Substitutions in a minibinder against ribosomal RNA small subunit methyltransferase I

The target is ribosomal RNA small subunit methyltransferase I from Flavobacteriales.

Target sequence: MSKLYIIPSPIGNLKDITLRGIEVLNNVDLILAEDTRVTLKLLNQYKIKNKLSSYQNYNEHKKLKSIIEKLKSGIRIALISDAGTPGISDPGFLLFRECLKNKIKIECLPGPTSIIPALIESGFPCERFVFEGFLPLKKGKISRIKSWTETPFTIILFESPHRLIKTLDLMKLYLQNDREISISREISKKYHESIRGNIEELRNHFSINKPKGEFVIVIKSYK

Starting minibinder sequence: GGGSSGKPLNPGGRKRVRKEAIEDIDELIERLEGKDEEAVKVLKELRRRLRNEEDIRDYVEEVEDALENFFDDEEYAIALRILKKVRMLKQ

This is the structural model for those sequences.
Amino acid sequence: MSKLYIIPSPIGNLKDITLRGIEVLNNVDLILAEDTRVTLKLLNQYKIKNKLSSYQNYNEHKKLKSIIEKLKSGIRIALISDAGTPGISDPGFLLFRECLKNKIKIECLPGPTSIIPALIESGFPCERFVFEGFLPLKKGKISRIKSWTETPFTIILFESPHRLIKTLDLMKLYLQNDREISISREISKKYHESIRGNIEELRNHFSINKPKGEFVIVIKSYK
Amino acid sequence: GGGSSGKPLNPGGRKRVRKEAIEDIDELIERLEGKDEEAVKVLKELRRRLRNEEDIRDYVEEVEDALENFFDDEEYAIALRILKKVRMLKQ
Repeated sequence: MSKLYIIPSPIGNLKDITLRGIEVLNNVDLILAEDTRVTLKLLNQYKIKNKLSSYQNYNEHKKLKSIIEKLKSGIRIALISDAGTPGISDPGFLLFRECLKNKIKIECLPGPTSIIPALIESGFPCERFVFEGFLPLKKGKISRIKSWTETPFTIILFESPHRLIKTLDLMKLYLQNDREISISREISKKYHESIRGNIEELRNHFSINKPKGEFVIVIKSYK
Repeated sequence: GGGSSGKPLNPGGRKRVRKEAIEDIDELIERLEGKDEEAVKVLKELRRRLRNEEDIRDYVEEVEDALENFFDDEEYAIALRILKKVRMLKQ
């Protein structure tokens, strides 16, 4: 009876929420949101009336015990992030781990993501891929890039507009000159763009066409 | 350029790249002194090895770790030049 639902939220287009996602958001007893103002926009769009409570990295340790006790008591809870699937680059993992530890069921609904659309738009082999998230901020960035030099699988990572050029410069320094990459920006938004080429070509493209929005970089395998 | 170079430097080219690397290292130390003591320590050791024409291959990872994150555009440009030259010299 106790169950945590994980609801993928739209990544740029409110129409991307699934019908089942809407149904679950209507029927749970409590919705945990990263930013309640962002989630309220979605709920208002679909006329969903339900309780909202914040659940963020800074308060998850504080709230975790209370949330687990509610779940054990039979309260149904949905977790939703500001965009995409909770727990990928946002809070949720500690809650998922604690739920499993306490034998509380978890159901992640299918839904919006930028990872798979970017992979498909790349035209690269998709049977085997590694999602690298964001590159490390402090140490390990160059080591991570060097690990991609010879890989039998496609690599997917997120990047921000203010880091994109610097990341491409490091990739150009450490990866093969002919390495094929694809960059998708603003997936599901008005200015959605997908461009392919080698690292130099894309670096030059974004030097002229200043980067804006969120980016997904896809790096083709290299044997 | 970018990416891996397939061609080792000749002795004259190595001497020139080593000299230019030391100049870049001196400039970056000046900007980082008082701001990032760990990076300055690493750069001073790299400079010592280059001045003495010592093998740097076992020190490259330490240099990369120290120089992979920059927030100032000028520091970034210098650090990237140093990283490029270190890659050329380690061969």

All structures and outcomes described here reflect how a prediction model sees the interface, and none is a laboratory measurement.

Design 1. K85H replaces Lys85, a residue of binder helix 4 with no steady target contact. Predicted binding is about the same as for the starting design, which remains the current lead. His85 also makes no steady contact, which probably explains the indifference.

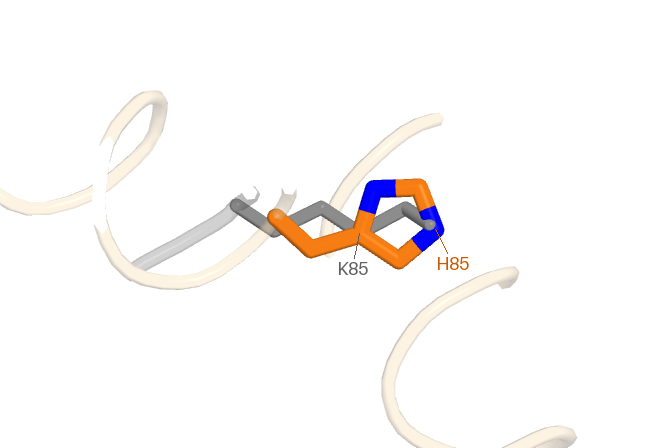
The K85H site, with the old side chain gray and the new one orange; target residues, blue in other close-ups, are too distant to be drawn. In every panel, a dashed line is a polar contact in that particular model; the description keeps to bonds found in a majority of the models.

Design 2. N69F alters a binder loop residue that hydrogen-bonds to the backbone of target Leu137 and Lys138, packs against Lys138 and hydrogen-bonds to Lys141. The design is predicted to bind worse. Phe69 cannot be placed reliably, but its ring lacks the amide's donor and acceptor, so lost hydrogen bonding is a likely cause.

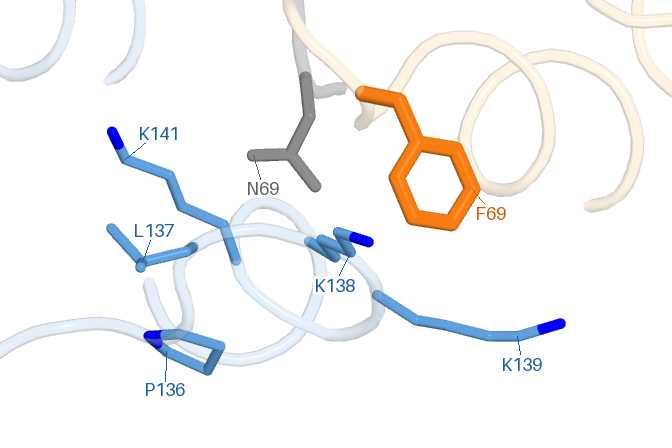
N69F beside target Pro136, Leu137, Lys138, Lys139 and Lys141.

Design 3. Y76F removes the hydroxyl from Tyr76 in binder helix 4, which rests against target Lys166 and hydrogen-bonds to Asp169. Predicted binding is far stronger, and this design becomes the current lead. Phe76 packs against target Lys166, Asp169 and Leu170, suggesting that the site rewards nonpolar packing more than the hydrogen bond. The gain comes although binder Asn69 stops packing against target Lys138 and binder Arg87 loses its hydrogen bond to the backbone of target Leu173.

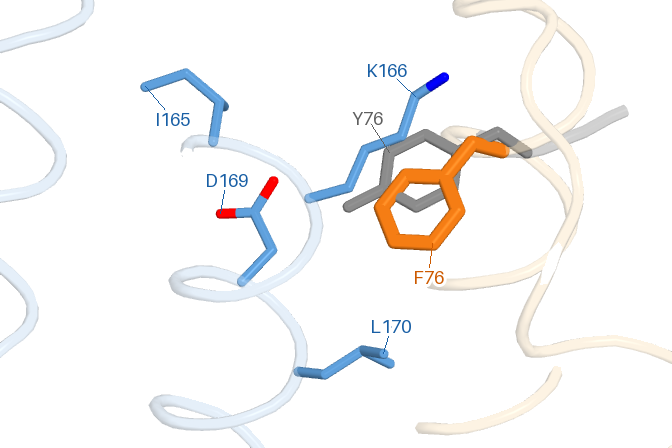
Y76F with target Ile165, Lys166, Asp169 and Leu170.

Design 4. L83P substitutes Leu83 of binder helix 4, which lies against target Ile142. The variant is predicted to bind far more weakly than the current lead, and no reliable pose emerges. Proline lacks a backbone amide hydrogen and probably distorts the helix while also removing leucine's fit against the target.

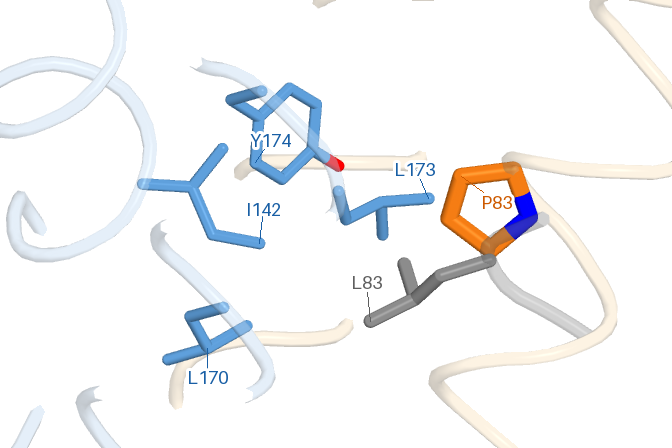
L83P among target Ile142, Leu170, Leu173 and Tyr174.

Design 5. L80N puts asparagine in place of Leu80, another residue of binder helix 4, which packs against target Asp169. This design is far inferior by the score. Its pose is too uncertain to assign contacts. The two side chains are similar in size, so the position appears to need leucine's nonpolar surface, its stronger helix preference, or both.

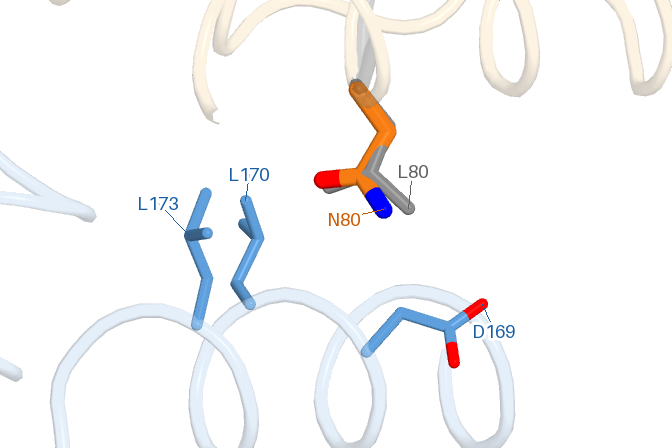
L80N near target Asp169, Leu170 and Leu173.

Design 6. R87E reverses the charge of Arg87 in binder helix 4, which leans on target Leu173 and Tyr174. The design is predicted to bind more tightly and becomes the current lead, retaining Y76F. Glu87 packs only against target Tyr174. Elsewhere, binder Asp65 gains a hydrogen bond to the backbone of target Gly140, while binder Glu64 loses one to target Tyr174. Negative charge may suit this lysine-rich surface, although Glu87 forms no salt bridge with it.

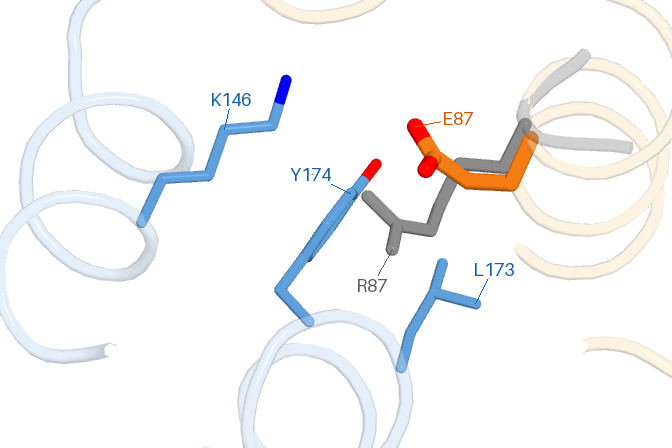
R87E with target Lys146, Leu173 and Tyr174.

Design 7. F76V exchanges binder Phe76, which contacts target Lys166, Asp169 and Leu170, for valine. Predicted binding is far weaker. Val76 reaches only Lys166, and the salt bridge from binder Asp73 to that target lysine disappears. Nonpolar character alone seems insufficient here, and the reach of an aromatic ring probably matters too.

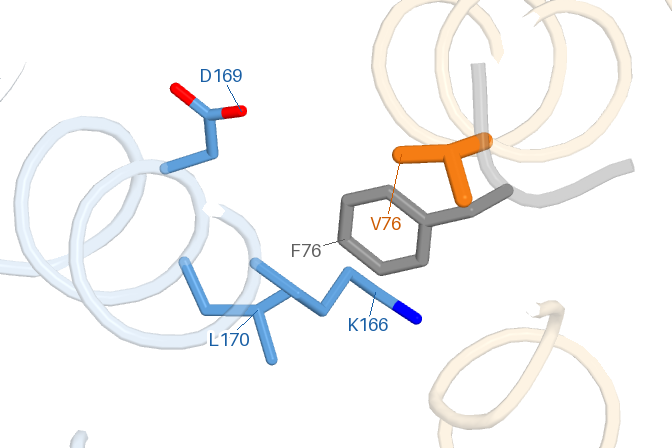
F76V beside target Lys166, Asp169 and Leu170.

Design 8. D65W changes Asp65 in binder helix 3, which packs against target Lys139 and hydrogen-bonds to the backbone of Gly140. The design is about level with the current lead by the score and is not carried forward. Trp65 keeps the packing without the hydrogen bond, suggesting that the bond is dispensable or that the larger side chain compensates.

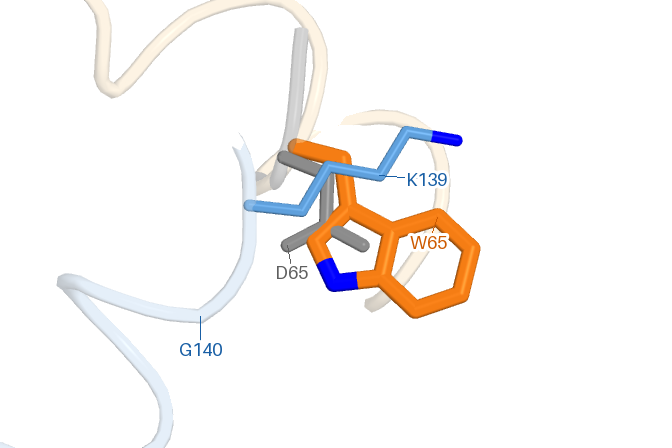
D65W next to target Lys139 and Gly140.

Design 9. E68Y replaces Glu68 of binder helix 3, which packs against target Lys139, Lys141 and Ile142 and hydrogen-bonds to the backbone of Gly140, Lys141 and Ile142. The variant is predicted to bind more weakly. Tyr68 touches only target Lys138. Hydrogen bonds are also lost from binder Asn69 to the target Leu137 backbone and from the binder Phe70 backbone to target Lys166. The carboxylate probably caps exposed backbone amides at the start of a target helix, a role tyrosine fills poorly.

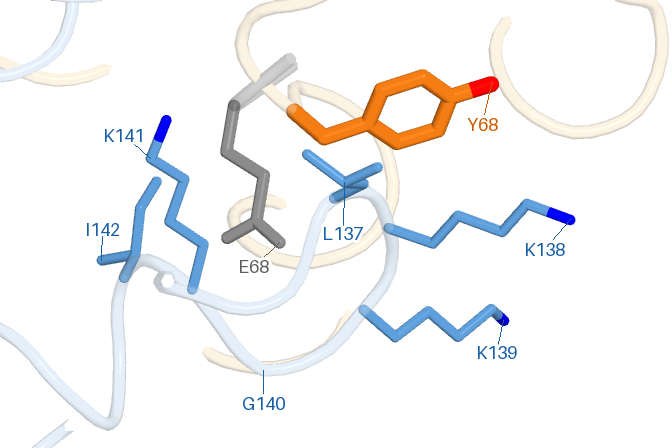
E68Y along the target segment from Leu137 to Ile142.

Design 10. L83Y introduces tyrosine where binder Leu83 meets target Ile142. The design is predicted to bind far worse. Tyr83 contacts target Ile142, Leu170 and Leu173, but binder Glu68 no longer packs against target Lys139, and the binder Phe71 backbone loses its hydrogen bond to target Lys166. The larger ring may displace other parts of the interface. Together with the proline result, this suggests a need for leucine's size and shape.

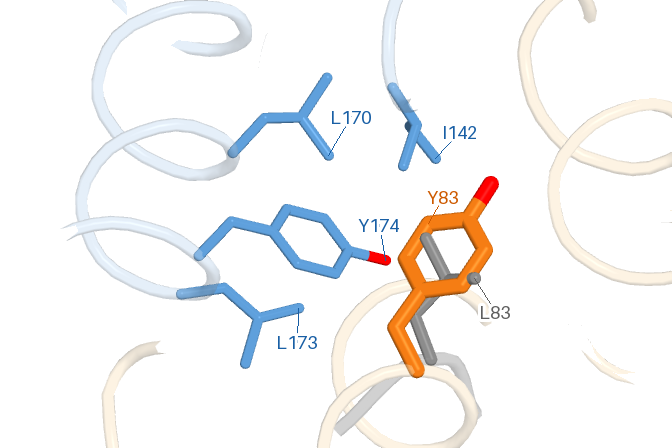
L83Y with target Ile142, Leu170, Leu173 and Tyr174.

Design 11. D73Q neutralizes Asp73 of binder helix 4, which forms a salt bridge with target Lys166. The result is inferior to the current lead by the score. Gln73 has no persistent target contact, so the missing charge pair is the likely cause.

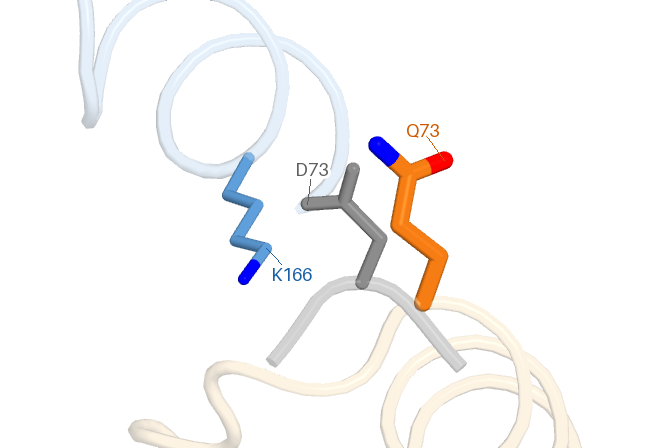
D73Q and target Lys166.

Design 12. F71E substitutes Phe71, a binder loop residue whose backbone hydrogen-bonds to target Lys166. This design is predicted to bind better and becomes the current lead, keeping Y76F and R87E. Glu71 makes the same backbone bond, so the contacts do not explain the gain. Longer-range attraction to the target's lysines is one possibility.

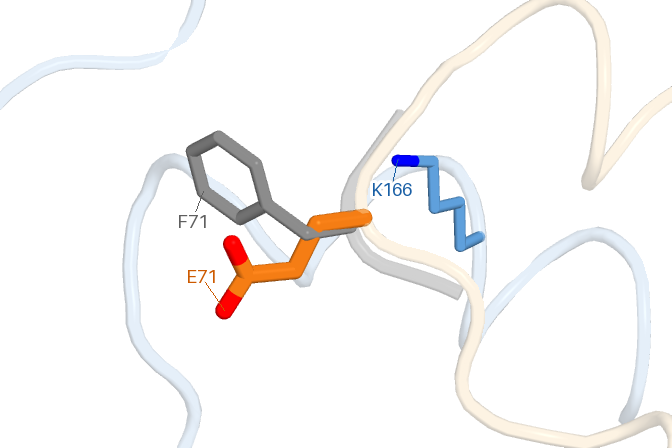
F71E near target Lys166.

Design 13. D65Y places tyrosine at binder Asp65, which still touches target Lys139 and hydrogen-bonds to the Gly140 backbone. Predicted binding is essentially unchanged, and the current lead stands. Tyr65 retains only the Lys139 contact. Elsewhere, the backbones of binder Gly3 and target Tyr174 form a hydrogen bond, binder Glu68 packs against target Gly140, and binder Asn69 bonds to the target Lys138 backbone. These additions bring no evident net benefit, and position 65 again appears tolerant.

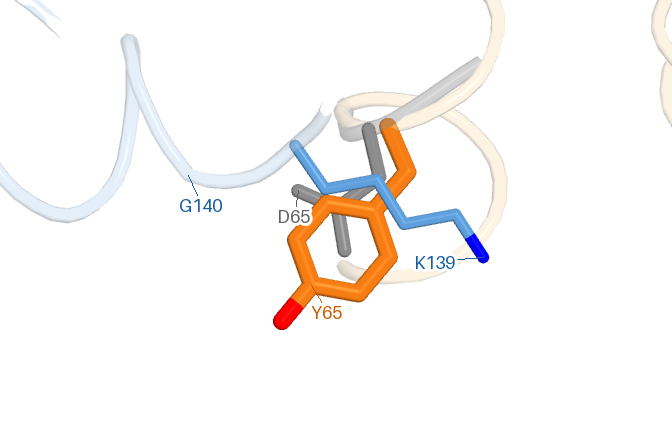
D65Y beside target Lys139 and Gly140.

Design 14. G3I adds a branched side chain at binder Gly3, a loop residue that only grazes target Leu173. The design is predicted to bind about as well as the current lead and is not retained. Ile3 makes equally marginal contact, although the binder Gly2 backbone gains a hydrogen bond to target Asn177. This glycine-rich terminus is probably too flexible to contribute much.

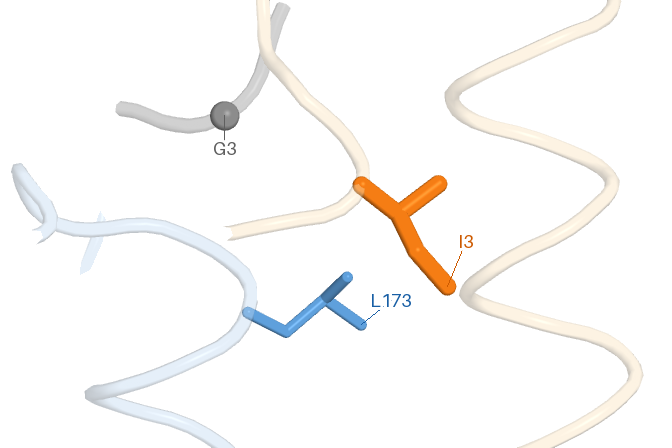
G3I near target Leu173, with the old binder overlaid on the new pose.

Design 15. K84R swaps one basic residue for another in binder helix 4, where Lys84 lies against target Leu173. Predicted binding hardly changes, so lysine stays. Arg84 preserves the contact, presumably because either side chain offers an aliphatic stretch to the leucine.

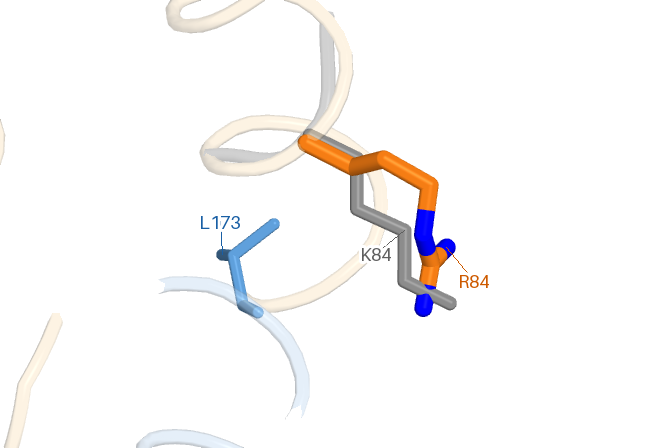
K84R with target Leu173.

Design 16. G2E introduces glutamate at binder Gly2, a loop residue that just brushes target Tyr174 and Leu175. By the score, the design is comparable to the current lead, which is kept. Glu2 finds no steady partner, suggesting that added negative charge does not help at every position.

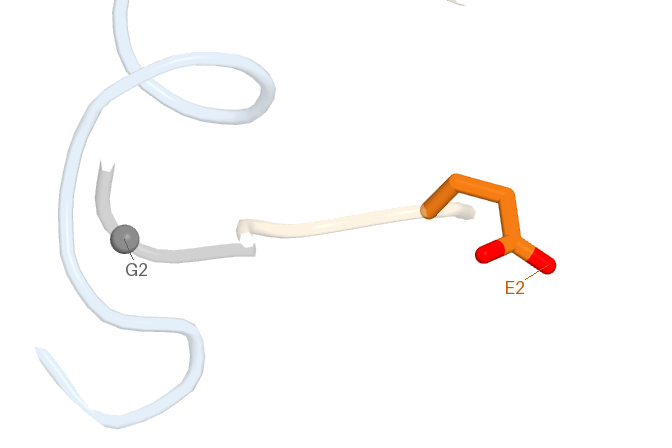
G2E with the old binder overlaid on the new pose and no target residue near enough to be drawn.

The best overall is design 12, which carries F71E, Y76F and R87E. It is predicted to bind far better than the starting design, and its interface is modelled with confidence.

Final minibinder sequence: GGGSSGKPLNPGGRKRVRKEAIEDIDELIERLEGKDEEAVKVLKELRRRLRNEEDIRDYVEEVEDALENFEDDEEFAIALRILKKVEMLKQ

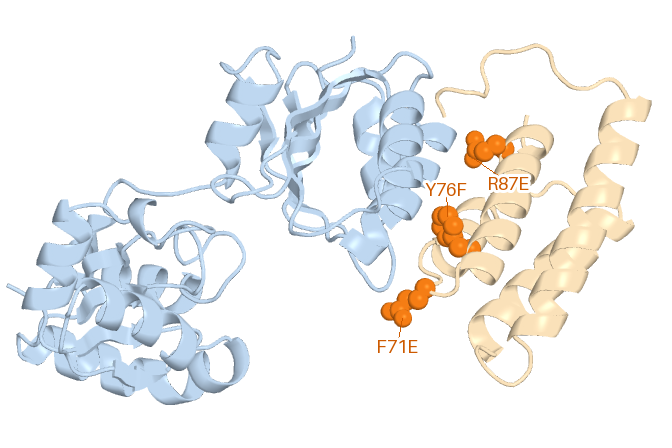
The final complex, with the target pale blue, the binder pale orange and side chains that differ from the start shown as orange spheres.

For this target, the predictions favor a closely fitted nonpolar face on binder helix 4. This means phenylalanine at 76 against target Lys166, Asp169 and Leu170, leucine at 80 against target Asp169, and leucine at 83 against target Ile142. They disfavor a ring hydroxyl or a small side chain at 76, asparagine at 80, and proline or a bulky ring at 83, even when that ring adds contacts.

Around this face, the predictions favor specific polar partners: binder Glu68 for the target backbone from Gly140 to Ile142, binder Asn69 for target Leu137 and Lys141, and binder Asp73 for target Lys166. Aromatic replacements at 68 or 69, or neutral glutamine at 73, weaken predicted binding. Glutamate is preferred to phenylalanine at binder position 71 and to arginine at 87, possibly because it complements the target's lysines. Binder positions 2, 3, 65, 84 and 85 tolerate the substitutions tried, with no clear predicted gain.